Binder variants against probable molybdenum cofactor guanylyltransferase

Target, probable molybdenum cofactor guanylyltransferase: MIKNKNITGIILAGGKSSRMGADKGFIKLNNKSFVEYSIKALKPLVNDIIIVSDNPDYDAFGYKRILDEIKDAGPVAGIYSGLNASKTENNLILSCDIPLIKTGVLEKLIESIDDDSEVIQIESNGKSMPLIALYKKQSAQVFIDALQNDERRLRRVLNSLKTKNVALNDEEQNTTMNVNTKEELKTIEDAYKD

Starting minibinder: MAPEDMTPAQLADLARDAYMRMEILALLYARILRGEPIWGSPEHNPDGPEPPEEREGYARRFVAEYRQYAALYQRAQALRRARQ

The predicted pose of the binder on its target:
Amino acid sequence: MIKNKNITGIILAGGKSSRMGADKGFIKLNNKSFVEYSIKALKPLVNDIIIVSDNPDYDAFGYKRILDEIKDAGPVAGIYSGLNASKTENNLILSCDIPLIKTGVLEKLIESIDDDSEVIQIESNGKSMPLIALYKKQSAQVFIDALQNDERRLRRVLNSLKTKNVALNDEEQNTTMNVNTKEELKTIEDAYKD
Amino acid sequence: MAPEDMTPAQLADLARDAYMRMEILALLYARILRGEPIWGSPEHNPDGPEPPEEREGYARRFVAEYRQYAALYQRAQALRRARQ
């Protein structure tokens, strides 16, 4: 069931990771790439998906790809690029390195939309997760202003926005971990096979 | 629901979920030991790791939760064996 047609999903699929040795979005867990898990989690909730990446190999998934306009500026630049390209007020932003993410977790962000909040973030393990979050398109100006003032620290930029956190139950907190290394990936693969 | 009241299938799910949580906690703890950010990736955290006091608090919490889920895992597995 399509729950909200006025929402764009934005997948941040930036850059080669030196620790993973490859573009993170194409690293596989159980024969499915990280970006495919991101798409699977977003697709029931959104009308459109944008992939933010300089890597044209993502075009194979059939979604619009937007270049990260500011190189080496991290997630602040990726968020700006995605929000700037989006045509909807509400945007689900998801990093591709969270392969266990579930639609039900993302749905909680949509259920929390209100008129005051500019950013709604999942809170997991006592910490806000700005790359599992809903962003109003109007916040794009804050991200580009921050970049023009050489601010690259995402949590610092978020201090100037009206934010809300959405807490998760214990089972859901397992689904929000990003995967940074091949060793972490192997451990997660082994745990799922048991 | 208490593990004693669960079906074998529910006990299997409980054990699997507990084991997954243990492994995640161990991975987060390993990030602490390596001096890496607990949350996010080193490539995307220009501020560096969390303050030492915060990291010490998380380390204690991760160990405590790990022990709780390990006990839950062992209990679930014992109940499954008893009902075979």

Nothing here is measured: all structures and effects on binding are computed predictions.

1. The first design changes R31N in the binder's first helix. R31 hydrogen-bonds to the backbone and side chain of target N178 and forms a salt bridge with target E184. With R31N in place, predicted binding is weaker than for the starting design, which remains the running best. The variant cannot be placed reliably on the target, so its contacts are unknown. Asparagine is short and neutral, and probably cannot replace arginine's reach and charge.

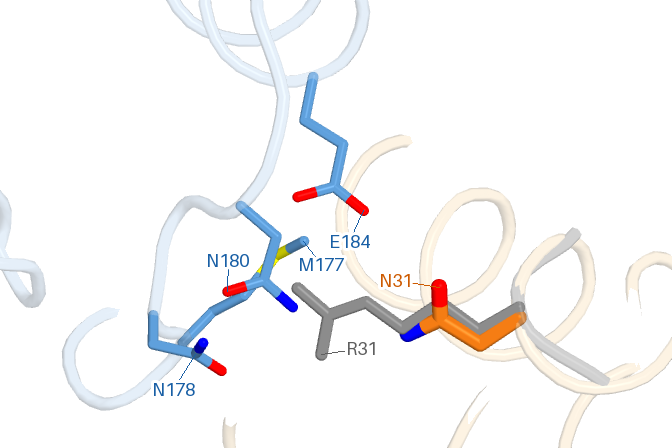
R31N laid onto the earlier design's pose, with the old side chain in gray, the new one in orange and target M177, N178, N180 and E184 in blue. Throughout, dashed lines are the polar contacts of just the one model drawn; some don't hold up in repeat predictions, and the text doesn't count them.

2. L27I changes a first-helix residue that rests against target M177, E184 and T187. In the presence of L27I, modelled binding appears enhanced, and this design becomes the running best. I27 keeps those neighbors and also reaches target I188. Isoleucine branches closer to the backbone than leucine, a shape that may fit this partly hydrophobic patch better.

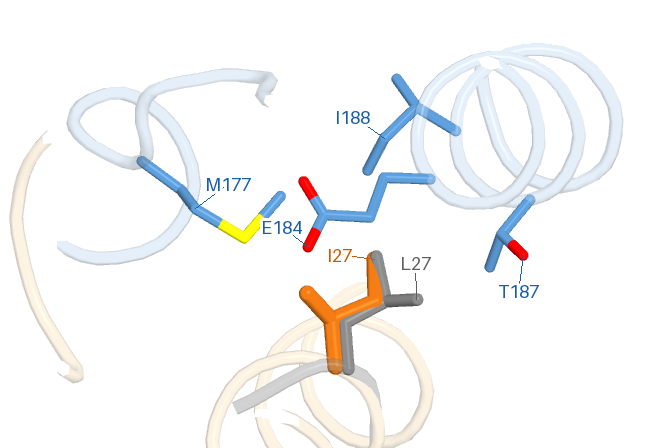
L27I with target M177, E184, T187 and I188.

3. W39L falls in the binder's loop, where W39 lies against target K127 and M129. Swapped into the running best, the W39L change does not appreciably alter predicted binding and is not kept. L39 touches the same residues, while target K127 trades its salt bridge with binder E54 for one with binder E50. The full bulk of tryptophan seems unnecessary here.

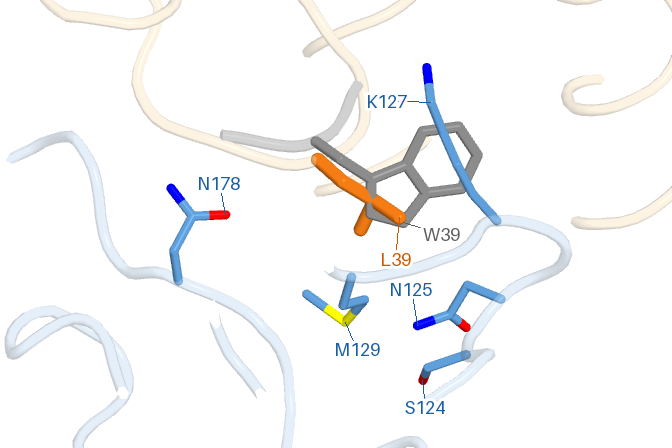
W39L with target S124, N125, K127, M129 and N178.

4. W39F changes the same tryptophan, still against target K127 and M129. The predicted effect of W39F on binding is strongly positive, and the change is carried forward. F39 sits against target N125 and K127, and binder Y58 gains contact with target G126. Since leucine gives no such benefit, a compact aromatic ring may be what suits this target loop.

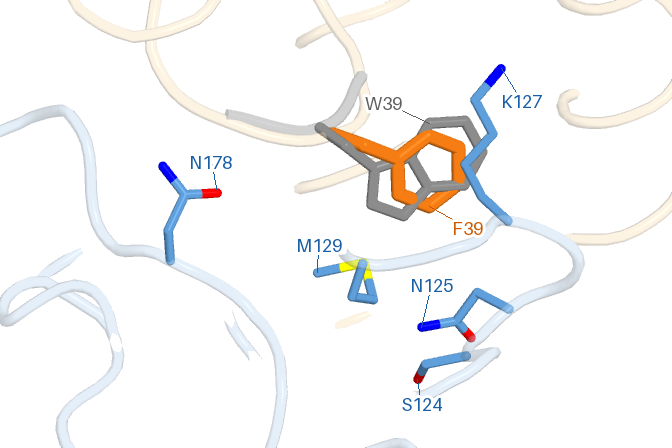
W39F with target S124, N125, K127, M129 and N178.

5. This design pairs L28A in the first helix with S41A in the loop. L28 contacts target M177, while S41 only grazes target K24, D97, N178 and N180. With both in place, computed binding is weaker than for the running best, and neither is kept. A41 remains peripheral, A28 hardly reaches M177, and hydrogen bonds from binder G40 to target N180 and binder Y58 to target G126 disappear. Lost hydrophobic packing at position 28 is a plausible cause, but the changes are not tested apart.

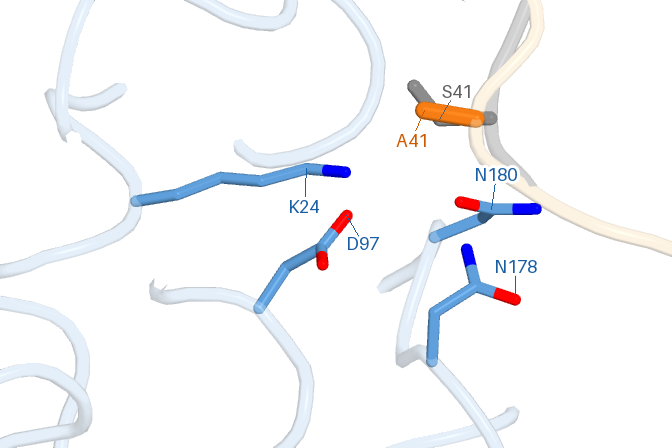
S41A with target K24, D97, N178 and N180.

6. D47W replaces a loop aspartate that leans on target R153. In the presence of D47W, predicted binding appears diminished, so D47 stays. W47 hydrogen-bonds to the backbone of target S128 and contacts target S128, P130 and R155, but binder P46 leaves R153 and binder Y58 leaves target G126. Accommodating the large ring may cost more than its new contacts return.

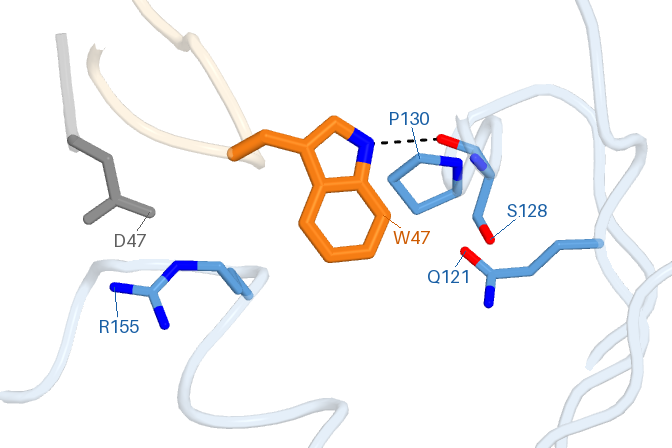
D47W, with the old binder laid onto the new pose, beside target Q121, S128, P130 and R155.

7. R21Y changes a first-helix arginine that hydrogen-bonds to target N125 and lies along target N174. Swapped into the running best, the R21Y change impairs modelled binding and is dropped. Y21 contacts target E171 and N174 without bonding to N125, and binder Y69 loses its hydrogen bond to target D170. A flexible hydrogen-bond donor probably suits these target amides better than a rigid ring.

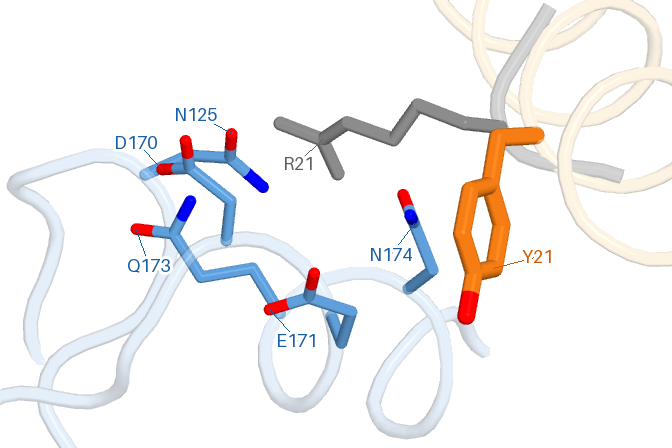
R21Y with target N125, D170, E171, Q173 and N174.

8. I27L comes together with the loop change H44D. I27 contacts target M177, E184, T187 and I188, while H44 brushes target G14 and P75. The predicted effect of the pair on binding is about neutral, and the running best stands. L27 loses I188, and D44 puts a negative charge near target D97. Both look unfavorable, especially given design 2, so the contacts do not explain the result.

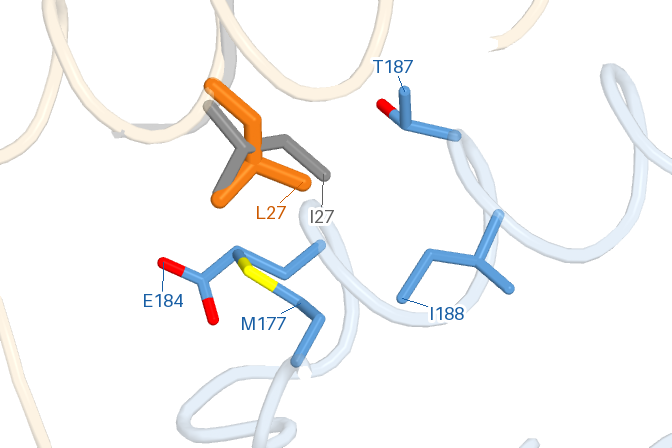
I27L with target M177, E184, T187 and I188.

9. I27V changes the same isoleucine, set among target M177, E184, T187 and I188. With I27V in place, binding is predicted to be weaker than for the running best, so I27 stays. V27 loses I188 and keeps the other neighbors. Valine branches like isoleucine but is a carbon shorter, which suggests that reach matters as well as shape.

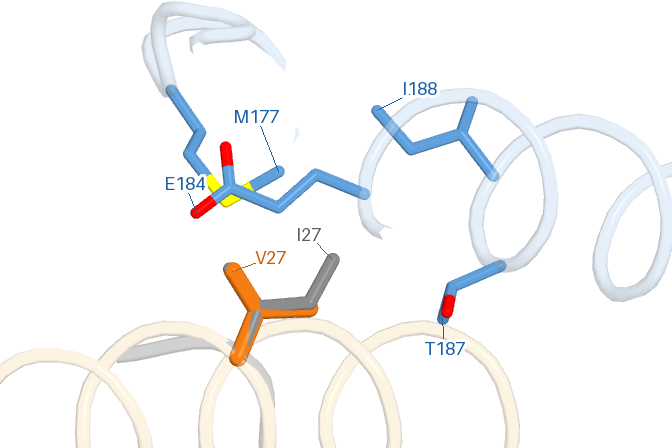
I27V with target M177, E184, T187 and I188.

10. I27L is now paired with E43L. I27 lies on the target patch of M177, E184, T187 and I188, and E43, in the binder's loop, hydrogen-bonds to target S17. In the presence of both changes, modelled binding appears greatly diminished, and neither is kept. L27 retains the whole patch this time, while L43 loses the S17 bond and only skims target R19. A poorly buried leucine in polar surroundings may add to the cost of undoing L27I, though each change's share is uncertain.

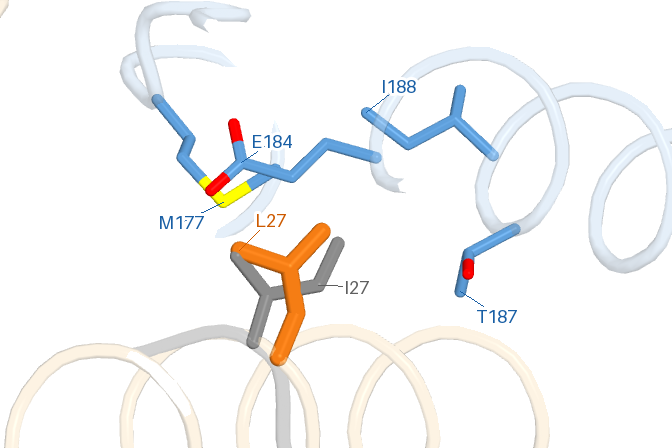
I27L with target M177, E184, T187 and I188.

11. M20R replaces a first-helix methionine that touches target N174, A191 and Y192. Swapped into the running best, the M20R change boosts predicted binding and is carried forward. R20 still lies against A191 and Y192, and adds a hydrogen bond to the A191 backbone and a salt bridge with target D194. Arginine's aliphatic stem likely preserves much of the packing while its charged tip finds polar partners.

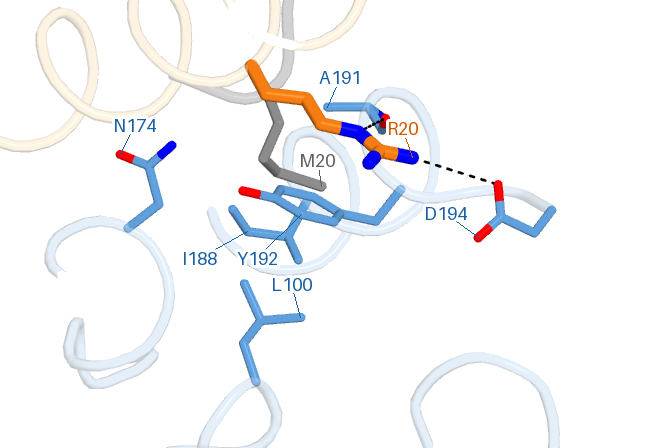
M20R with target L100, N174, I188, A191, Y192 and D194.

12. This design combines E23V in the first helix with H44Q in the loop. E23 contacts target T187 and A191, and H44 has only glancing contact with target G15, K16 and P75. The computed effect of the pair on binding is positive, and both join the running best. V23 keeps A191, and Q44 settles against target P75 and L131, although binder E43 loses its bond to target S17. The gain could come from a snugger loop, a nonpolar neighbor for A191, or both.

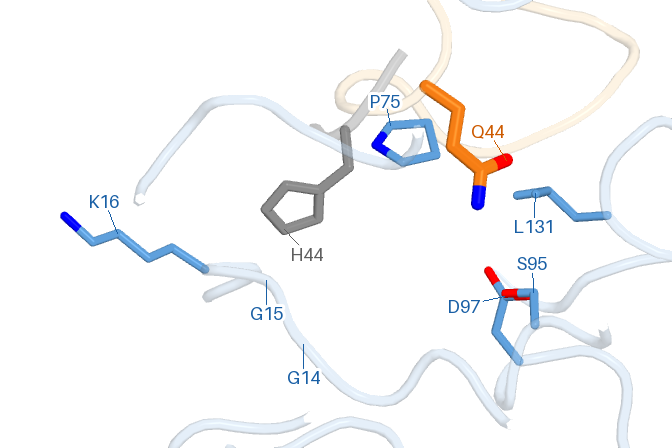
H44Q with target G14, G15, K16, P75, S95, D97 and L131.

13. R31L changes the arginine that hydrogen-bonds to target N178 and pairs with target E184. With R31L in place, predicted binding is far weaker than for the running best, and R31 stays. L31 scarcely reaches E184, and binder L28 loses contact with target M177. Leucine's side chain offers neither hydrogen bonds nor charge, the likely reason it fares poorly at this polar site.

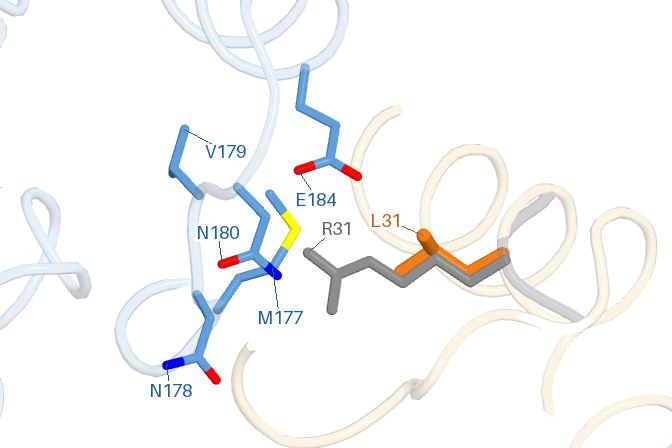
R31L with target M177, N178, V179, N180 and E184.

14. D17R reverses the charge of a first-helix residue that only just meets target N174. In the presence of D17R, modelled binding appears essentially unaffected, and the change is not kept. R17 rests against target E171 without forming a salt bridge, and binder R21 loses its packing against N174. The position is probably too peripheral to matter much.

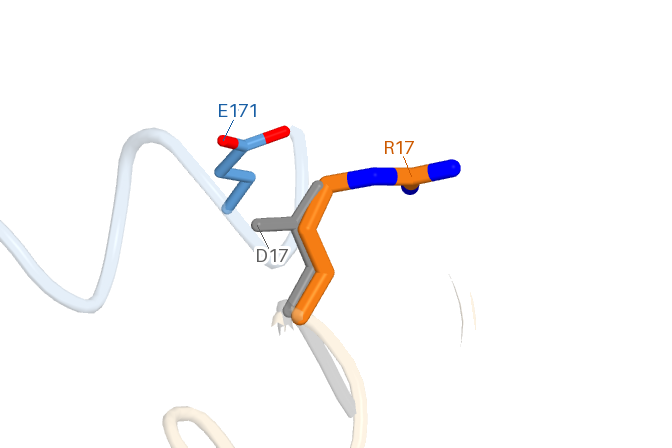
D17R with target E171.

15. R31F puts an aromatic ring in place of the arginine bonded to target N178 and E184. Swapped into the running best, the R31F change severely impairs predicted binding and is dropped. F31 lies against E184, but the arginine's polar bonds are gone, as is the bond from the binder's G40 backbone to target N180. Bulk apparently cannot substitute for this network.

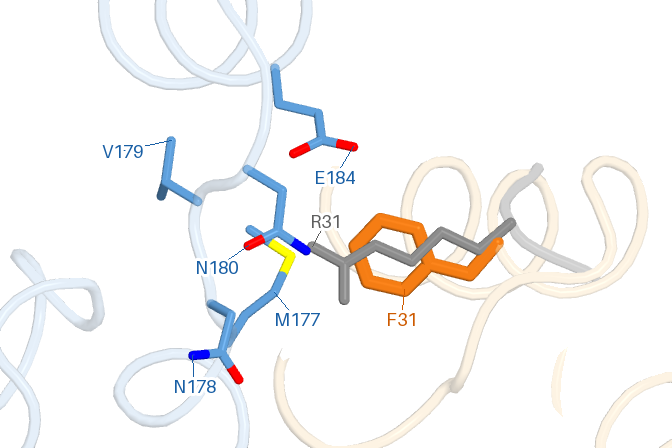
R31F with target M177, N178, V179, N180 and E184.

16. R21N and R31N are made together. R21 now hydrogen-bonds to target N125 and N174, while R31 engages target N178 and E184. The predicted effect of the pair on binding is strongly negative, so both arginines stay. The binder shifts on the target, and N21 has no lasting contact. N31 hydrogen-bonds to the N178 backbone and to target N180 but lacks the salt bridge. Shorter reach and lost charge probably matter, consistent with the single changes at both positions.

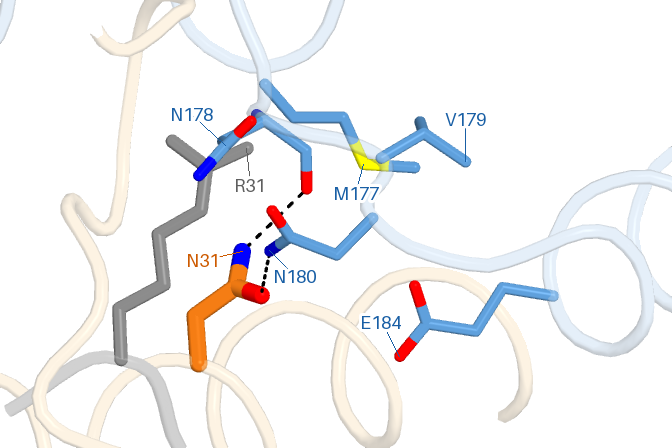
R31N with target M177, N178, V179, N180 and E184.

17. L28Y is paired with the loop change P42A. L28 contacts target N125 and M177, and P42 lightly brushes target R19 and N180. With both in place, computed binding is about the same as for the running best, which is retained. Y28 keeps M177, A42 makes no stable contact, and binder Y58 leaves target G126 to join binder R61 in bonding to the N125 backbone. Position 28 may accept another large side chain, although the changes could offset each other.

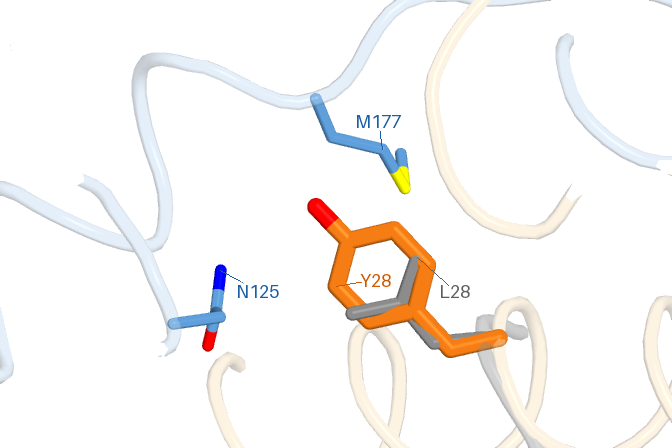
L28Y with target N125 and M177.

18. R61E reverses a charge in the binder's second helix, where R61 rests on target N125. The modelled effect of R61E on binding is roughly neutral, and it is not kept. E61 has no persistent contact with the target, which suggests that the arginine's contact contributes little.

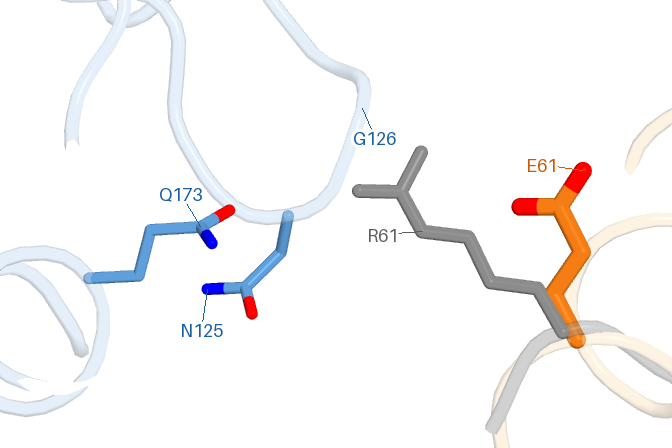
R61E with target N125, G126 and Q173.

The best overall is design 12, which carries M20R, E23V, L27I, W39F and H44Q. It is predicted to bind far better than the starting design, and its interface is modelled with confidence.

Final sequence: MAPEDMTPAQLADLARDAYRRMVILAILYARILRGEPIFGSPEQNPDGPEPPEEREGYARRFVAEYRQYAALYQRAQALRRARQ

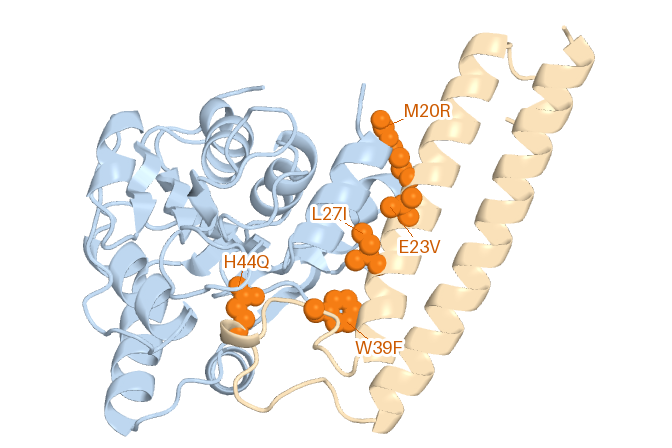
The final complex, with the target in pale blue, the binder in pale orange and the side chains that differ from the start as orange spheres.

The predictions favor a first helix that combines long, positively charged side chains with closely fitted hydrophobic ones. The clearest preference is for binder R31, bonded to target N178 and E184, since every replacement tried weakens predicted binding. Arginine is also favored at binder position 21, facing target N125 and N174, and at position 20, reaching target A191 and D194. Binder position 27 does best with isoleucine against target M177 and I188, and position 28 probably needs enough bulk to reach M177.

In the binder's loop, the predictions favor phenylalanine at position 39 against target N125 and K127, next to a G40 backbone that bonds to target N178 and N180. Binder Q44 and the helix residue V23 are favored as a pair, while charge reversals at binder positions 17 and 61 make little difference. The binder changes to avoid, on these predictions, are a neutral side chain at 31, tyrosine at 21, valine at 27 and tryptophan at 47. Alanine at 28 and leucine at 43 are also suspect, though each appears only alongside another change.